Side-chain swaps in a nanobody designed against type IV secretion protein Rhs

The target is type IV secretion protein Rhs from Pseudomonadota.

Target sequence, possibly a single domain: MEKPTVENAELKNLIDDLYRPNAKVGSGSTADAVRYELSTGEKVGGRGHIQKAEQYSESLQRWLNKNPSASPGDRAAAENVLKDLQRALRGE

Starting nanobody (VHH), numbered sequentially along the chain: QLQLVESGGGLVQAGGSMRLSCAASGSISTRIMGWHRQAPGKQRELVAAIPGDFTTYDDSVKGRFTISRDNTKNTVYLQMNSLKVEDTAVYYCARVRDVRTMTFYWGQGTQVTVSS

This is the structural model for those sequences.
Amino acid sequence: MEKPTVENAELKNLIDDLYRPNAKVGSGSTADAVRYELSTGEKVGGRGHIQKAEQYSESLQRWLNKNPSASPGDRAAAENVLKDLQRALRGE
Amino acid sequence: QLQLVESGGGLVQAGGSMRLSCAASGSISTRIMGWHRQAPGKQRELVAAIPGDFTTYDDSVKGRFTISRDNTKNTVYLQMNSLKVEDTAVYYCARVRDVRTMTFYWGQGTQVTVSS
Repeated sequence: MEKPTVENAELKNLIDDLYRPNAKVGSGSTADAVRYELSTGEKVGGRGHIQKAEQYSESLQRWLNKNPSASPGDRAAAENVLKDLQRALRGE
Repeated sequence: QLQLVESGGGLVQAGGSMRLSCAASGSISTRIMGWHRQAPGKQRELVAAIPGDFTTYDDSVKGRFTISRDNTKNTVYLQMNSLKVEDTAVYYCARVRDVRTMTFYWGQGTQVTVSS
């Protein structure tokens, strides 16, 4: 999934941590790094991404729970990134 | 349970082409799929995979092999061009079974033999 643009500062920090600049694997997302590692047995950038994907899925869920009044655009972005991480963690 | 059935293998001369098919008994839409091969006396190795919306290839086959899929037919393909004798192997279709243990569902394999 391509990196979304968001307004909320906390959400932006979470999204920025989940995407590499100058992507070499897919969209540069942590989700695509997980997909690559599952397919190849090789680590993107010499690091495993499954634990990061799990930790950030929890952080995105907490953000969504704490921010029911955030903009529809920000909430949709958070939900879509969360779903992308969850799909990668299921081998999708 | 999910079944994967490979077909399209056989004998081919070096420099030739061959297309392998992997028919799945269930939906492969959105699933990570791959082709692996095992040459005699060697370990099974990745050839190509289609994770998410991108593809990845072993360096030994880049520019010669192309992985693709047709989700409406639940089928994954491997187009193999410019075949070399060292491409001789049993080719297996794979789908990730368990992320944490990195285990796979496997087909029974199809033999590809490249003669000089």

Every structure and outcome described here is a computed prediction, and none is a laboratory measurement.

Round 1 makes two swaps in the binder's CDR3 loop, Asp98Gly and Arg100His. Asp98 has no lasting contact with the target, while Arg100 forms a salt bridge with target Glu54. The modelled interaction gets stronger, and this variant becomes the parent sequence, the base for further swaps. His100 hydrogen-bonds to Glu54, and Gly98 gains no stable partner. The contacts do not explain the gain, and neither swap can be credited alone.

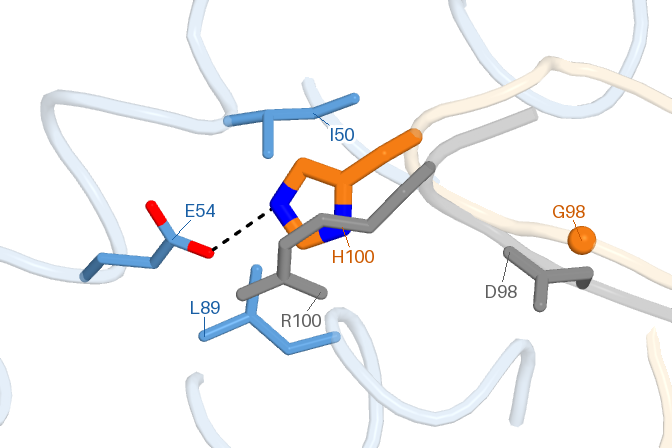
Arg100His and Asp98Gly are shown near target Ile50, Glu54 and Leu89, with old side chains in gray, new ones in orange and target residues in blue. Throughout, dashed lines are the polar contacts of just the one model drawn; some don't hold up in repeat predictions, and the text doesn't count them.

Round 2 tests Phe54Ser in CDR2, where the phenyl ring rests against target Val25, Gly26 and Asp32. The variant is predicted to bind worse and is set aside. It cannot be placed reliably on the target, probably because a small polar serine cannot cover the surface that the ring occupies.

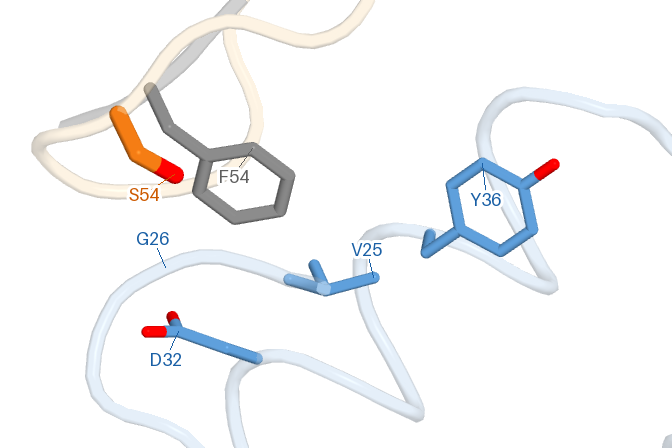
Phe54Ser is shown with target Val25, Gly26, Asp32 and Tyr36.

Round 3 combines Thr30Ile in CDR1 with Phe54Leu. Thr30 only grazes target Gly91 and Glu92, while Phe54 lies on target Val25, Gly26 and Asp32. The modelled interaction gets much weaker, and both swaps are dropped. No dependable binding geometry emerges. Hydrophobicity alone may be insufficient at binder position 54, although Ile30 could share the blame.

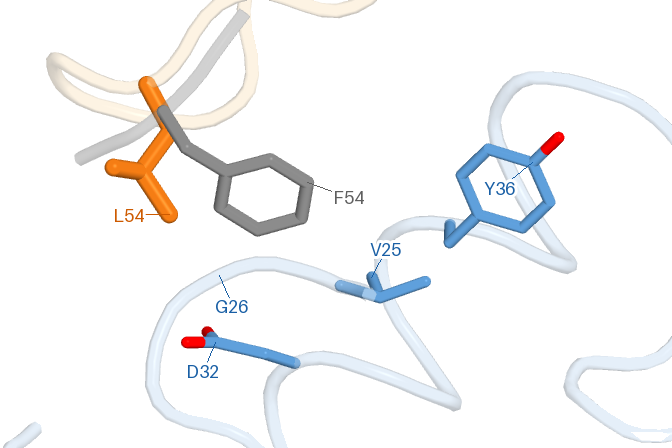
Phe54Leu is overlaid on the earlier design's pose, beside target Val25, Gly26, Asp32 and Tyr36.

In round 4, Phe104Gln replaces a CDR3 ring that lightly touches target Leu38 and Ser39. Predicted binding is essentially unchanged, and the parent sequence stands. Gln104 brushes Leu38, and binder Arg31 gains a hydrogen bond to the backbone of target Arg90. The ring appears to contribute little in this setting.

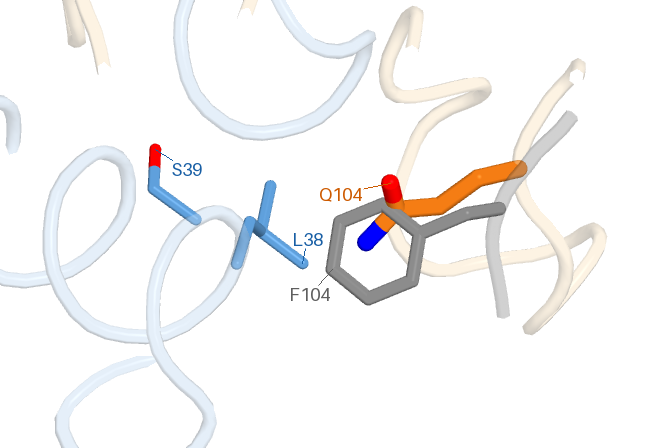
Phe104Gln is shown beside target Leu38 and Ser39.

Round 5 applies His100Arg to the histidine that hydrogen-bonds to target Glu54. The modelled interaction holds about level, so His100 stays. Arginine restores the salt bridge, and either kind of polar contact seems to serve. Since this variant differs from the start only by Asp98Gly, that swap probably accounts for the gain in round 1, perhaps by freeing the loop's backbone or removing an unhelpful charge.

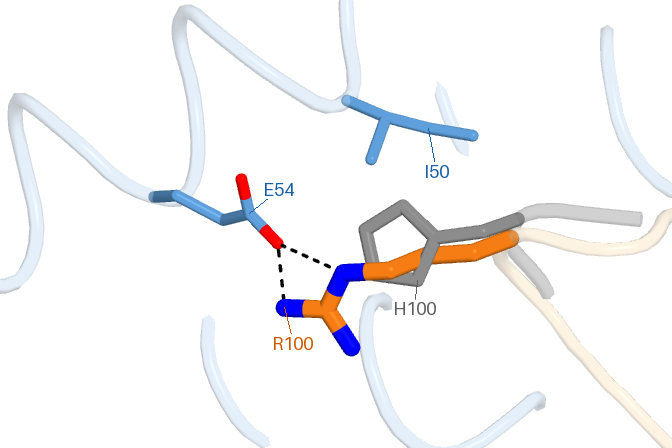
His100Arg is shown with target Ile50 and Glu54.

Round 6 introduces Thr30His and Arg31His in CDR1. Thr30 skims target Gly91 and Glu92, while Arg31 lies against Glu92 and forms a salt bridge with it. The variant is predicted to bind about as well as the parent sequence and is not adopted. His30 hydrogen-bonds to target Arg87 and rests on Glu92, and binder Met102 reaches target Ile50, but His31 makes only glancing contact with Gly91 and Glu92. The new contacts may offset the lost salt bridge.

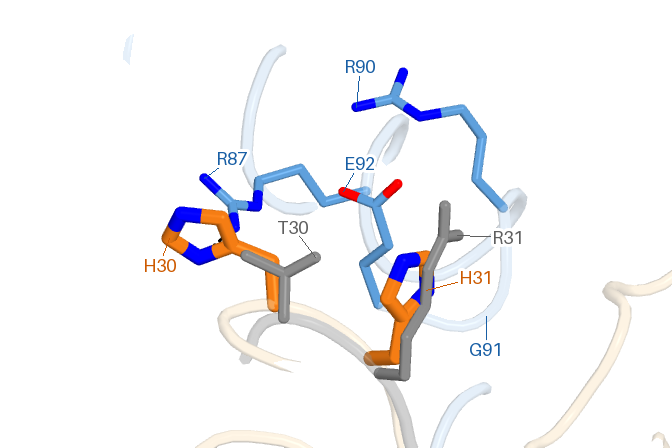
Arg31His and Thr30His are shown with target Arg87, Arg90, Gly91 and Glu92.

Round 7 pairs Thr30Asn with Pro51Ala. Thr30 sits at the fringe of target Gly91 and Glu92, and Pro51 in CDR2 leans on target Arg35. Predicted binding is far worse, and the pair is discarded. The binder's placement becomes uncertain. Losing proline's ring could remove packing and loosen CDR2, but the effects of the two swaps cannot be separated.

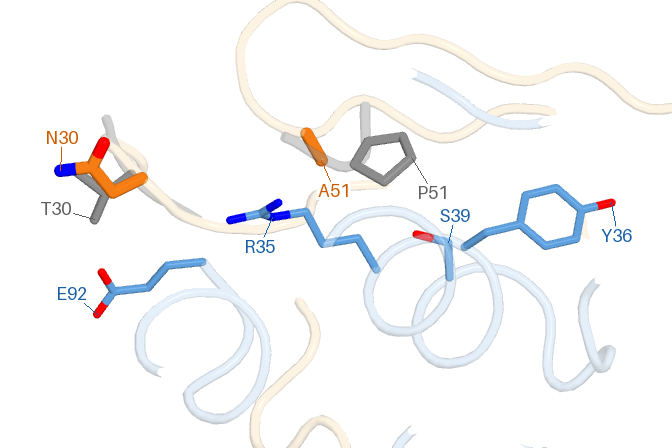
Pro51Ala and Thr30Asn are overlaid on the earlier design's pose, with target Arg35, Tyr36, Ser39 and Glu92.

Round 8 brings together Arg31Asn and Val96Ile. Arg31 pairs with target Glu92, and Val96 in CDR3 sits against target Leu38. The modelled interaction weakens sharply, leaving the parent sequence in place. No well-defined complex is obtained. Asparagine cannot supply the salt bridge and the larger isoleucine may crowd Leu38, so either could be responsible.

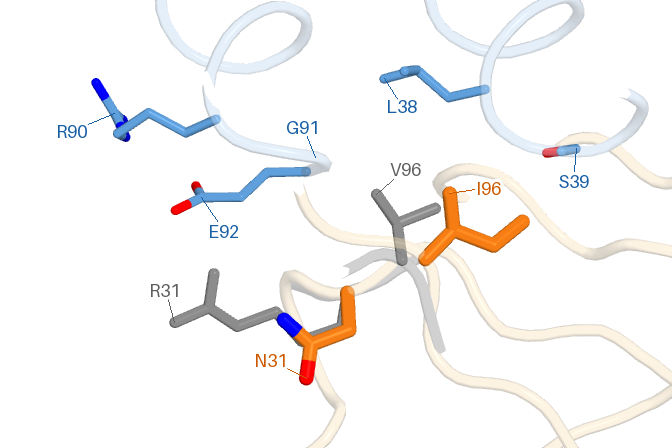
Arg31Asn and Val96Ile are overlaid on the earlier design's pose, with target Leu38, Ser39, Arg90, Gly91 and Glu92.

Round 9 tests Thr30Arg, replacing the threonine that grazes target Gly91 and Glu92. This variant is predicted to bind better and becomes the parent sequence. Arg30 lies close to target Arg87, where two positive charges would ordinarily repel, so the contacts offer no clear explanation. Arginines can stack through their flat guanidinium groups, but that is only a possibility here.

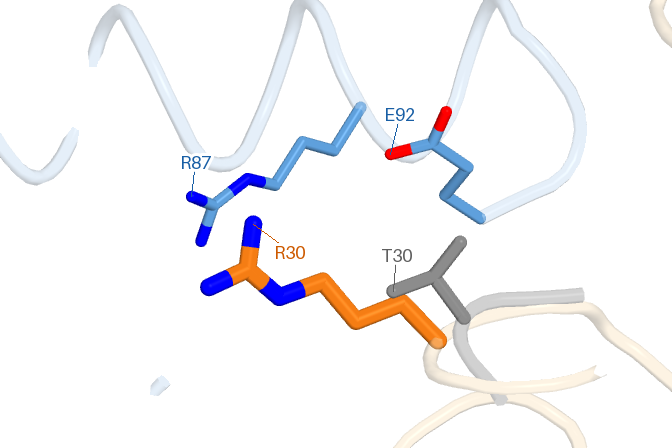
Thr30Arg is shown with target Arg87 and Glu92.

In round 10, Arg31Lys alters the binder's half of the salt bridge with target Glu92. The modelled interaction gets stronger, and the swap is carried forward. Lys31 preserves the bridge, while binder Met102 gains packing against target Leu38. The slimmer lysine may satisfy the same charge while letting the loops settle more favorably.

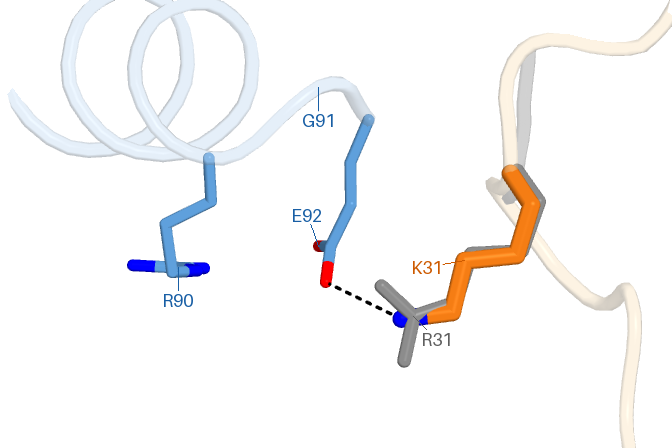
Arg31Lys is shown with target Arg90, Gly91 and Glu92.

Round 11 makes the CDR2 swap Gly52Ser, at a residue in marginal contact with target Arg35. Predicted binding scarcely moves, and glycine is retained. Ser52 brushes target Asp32 and Arg35, while binder Asp53 comes near the similarly charged Asp32. There seems to be room for a small side chain but little to gain from it.

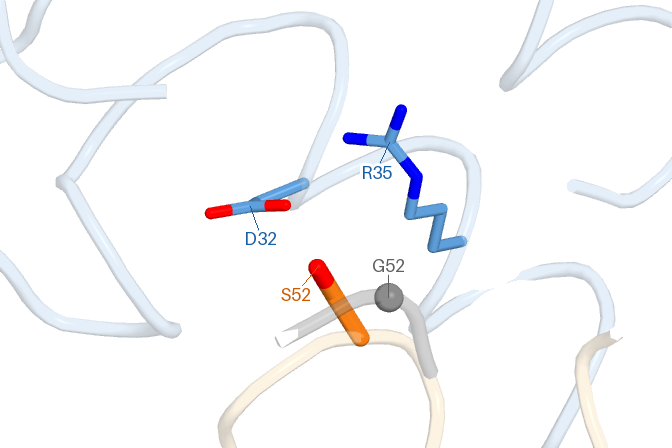
Gly52Ser is shown beside target Asp32 and Arg35.

Round 12 tries Phe54Tyr, adding a hydroxyl to a ring that now covers target Val25, Gly26, Asp32 and Tyr36. The modelled interaction gets weaker, so Phe54 remains. Tyr54 keeps the packing with Gly26 and Asp32 but loses that with Val25 and Tyr36. The added length and polarity probably shift the ring out of a close fit.

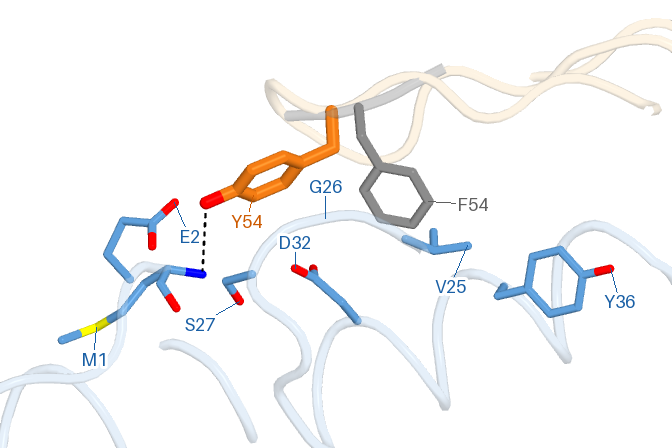
Phe54Tyr is shown among target residues including Val25, Gly26, Ser27, Asp32 and Tyr36.

Round 13 combines Ile32Asn in CDR1 with Val99Pro in CDR3. Ile32 lies against target Arg35, Gly91 and Glu92, and Val99 against target Leu38, Ile50 and Arg90. The variant is predicted to bind better, and both swaps enter the parent sequence. Asn32 hydrogen-bonds to target Ser39 and the backbone of Arg35, and holds Gly91 through packing and a backbone-to-backbone hydrogen bond. Pro99 rests on target Leu89.

Nearby, binder Val96 gains contact with target Gly91 and binder Thr101 with target Leu38, while binder Met102 trades its packing against Leu38 for a hydrogen bond between their backbones. Asparagine plausibly satisfies polar groups that isoleucine cannot, and proline may fix CDR3 in a useful shape, but their separate contributions are unknown.

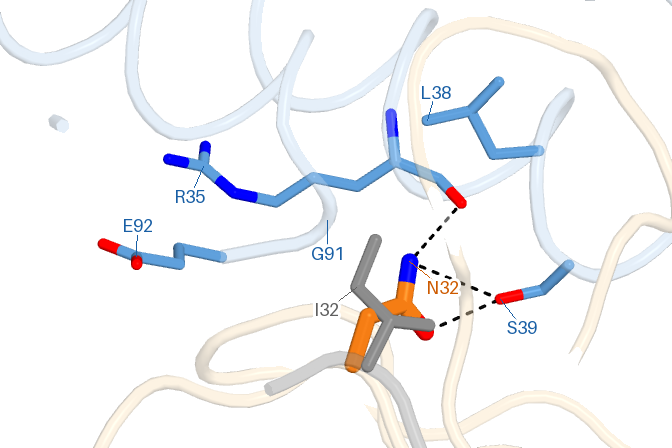
Ile32Asn is shown with target Arg35, Leu38, Ser39, Gly91 and Glu92.

Round 14 introduces His100Val and Phe104Gln. In the current parent sequence, His100 only skims target Leu38, whereas Phe104 packs against target Ser39. The modelled interaction gets much weaker, and neither swap is kept. Both new residues lack a stable partner. Binder Pro51, Phe54 and Pro99 gain contacts with target Ser39, Arg35 and Leu38, respectively, but CDR1 loses its packing with target Arg87, its salt bridge to Glu92 and its hydrogen bond to the Arg35 backbone. Because Phe104Gln is neutral in round 4, either the ring now matters more or Val100 is poorly tolerated, and both may apply.

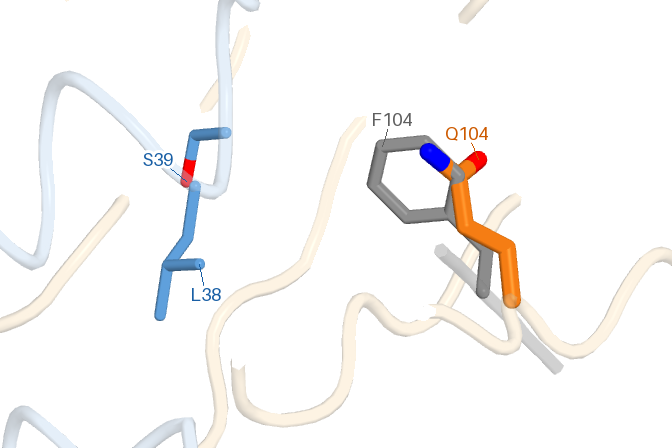
Phe104Gln is shown with target Leu38 and Ser39.

Round 15 pairs Phe54Asn with Gly98Ile. Phe54 covers target Val25, Gly26, Asp32 and Tyr36, and Gly98 lies just within reach of target Leu38, Leu89, Arg90 and Gly91. The variant is predicted to bind far worse and is rejected. Its position on the target is unresolved. Asparagine probably forfeits the ring's packing, and a branched isoleucine may not fit where glycine sits.

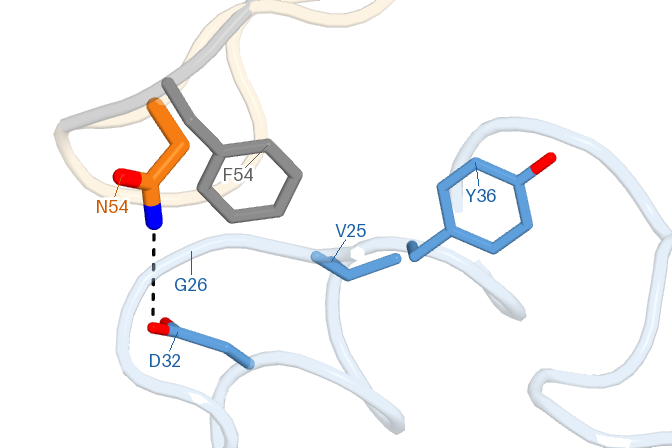
Phe54Asn is shown with target Val25, Gly26, Asp32 and Tyr36.

In round 16, Arg30His replaces the arginine that now lies against target Arg87 despite their like charges. Predicted binding worsens markedly, so Arg30 stays. The variant has no trustworthy bound arrangement, and histidine may be too short to reproduce the packing. His30 is tolerated in round 6, but there it replaces threonine among different neighbors, which suggests that context matters.

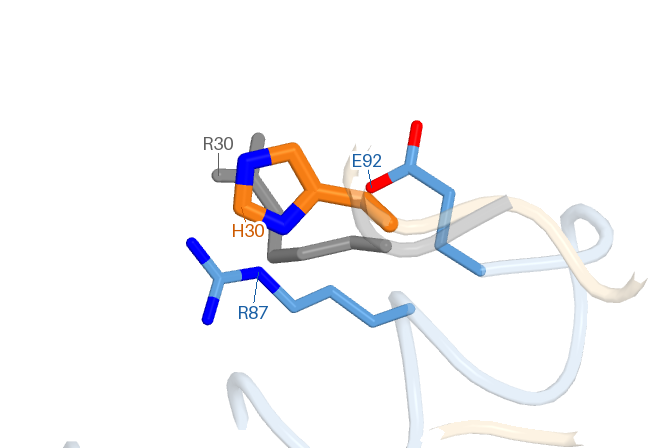
Arg30His is overlaid on the earlier design's pose, beside target Arg87 and Glu92.

Round 17 tests Gly98Ser with Pro99Phe. Gly98 lightly touches target Leu38 and the stretch from Leu89 to Gly91, and Pro99 rests on Leu89. The modelled interaction becomes far weaker, and the parent sequence is retained. Ser98 has no lasting contact, while Phe99 spreads over target Leu38, Ile50, Glu54 and Leu89. However, binder Asn32 no longer packs against Gly91, and Leu38 loses both its packing with binder Thr101 and its backbone hydrogen bond with binder Met102. Replacing the glycine and proline probably reshapes CDR3 at a cost that the new ring cannot repay.

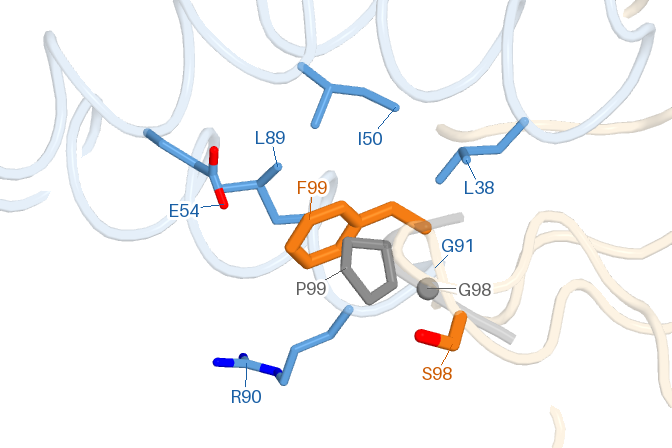
Pro99Phe and Gly98Ser are shown with target Leu38, Ile50, Glu54, Leu89, Arg90 and Gly91.

Round 18 applies Arg30Asp, reversing the charge of the residue that lies against target Arg87. The variant is predicted to bind much worse and is set aside. Asp30 only grazes target Arg87 and Glu92, and binder Pro99 and Thr101 lose their packing with target Leu89 and Leu38, respectively. Reach and packing seem to matter more here than a charge opposite to Arg87, and Glu92 may also repel the aspartate.

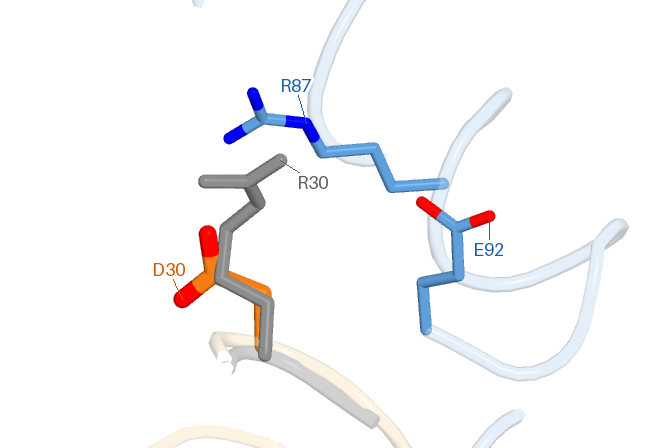
Arg30Asp is shown with target Arg87 and Glu92.

The best design overall comes from round 13 and is predicted to bind far better than the starting nanobody. It carries Thr30Arg, Arg31Lys, Ile32Asn, Asp98Gly, Val99Pro and Arg100His.

Final sequence: QLQLVESGGGLVQAGGSMRLSCAASGSISRKNMGWHRQAPGKQRELVAAIPGDFTTYDDSVKGRFTISRDNTKNTVYLQMNSLKVEDTAVYYCARVRGPHTMTFYWGQGTQVTVSS

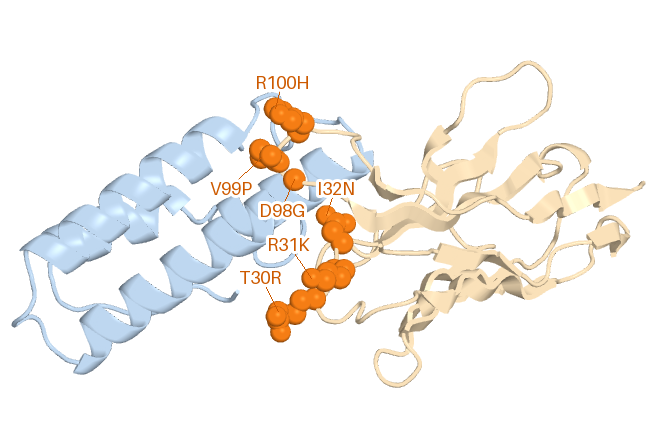
The whole final complex is shown with the target in pale blue, the binder in pale orange and the side chains that differ from the start as orange spheres.

Against this target, the predictions favor a polar, positively charged CDR1. This means a long arginine at binder position 30 against target Arg87 and a lysine at 31 for target Glu92. An asparagine at 32, tested only together with Pro99, links target Arg35, Ser39 and Gly91 through hydrogen bonds. In CDR2, they favor phenylalanine at 54 over target Val25, Gly26, Asp32 and Tyr36, with binder Pro51 kept against target Arg35. Binder Leu46 and Thr56 contact target Thr40 and Tyr36, respectively, but are untested.

In CDR3, the predictions favor glycine at 98 and proline at 99, in a loop that sets binder Val96, Thr101 and the Met102 backbone against target Leu38, Pro99 against target Leu89, and Phe104 against target Ser39. They disfavor replacing binder Arg30 with histidine or aspartate, and Phe54 with serine or tyrosine. On the less direct evidence of paired swaps, they also disfavor leucine or asparagine at 54, alanine at 51, asparagine at 31, larger side chains at 96, 98 and 99, and valine at 100 combined with glutamine at 104.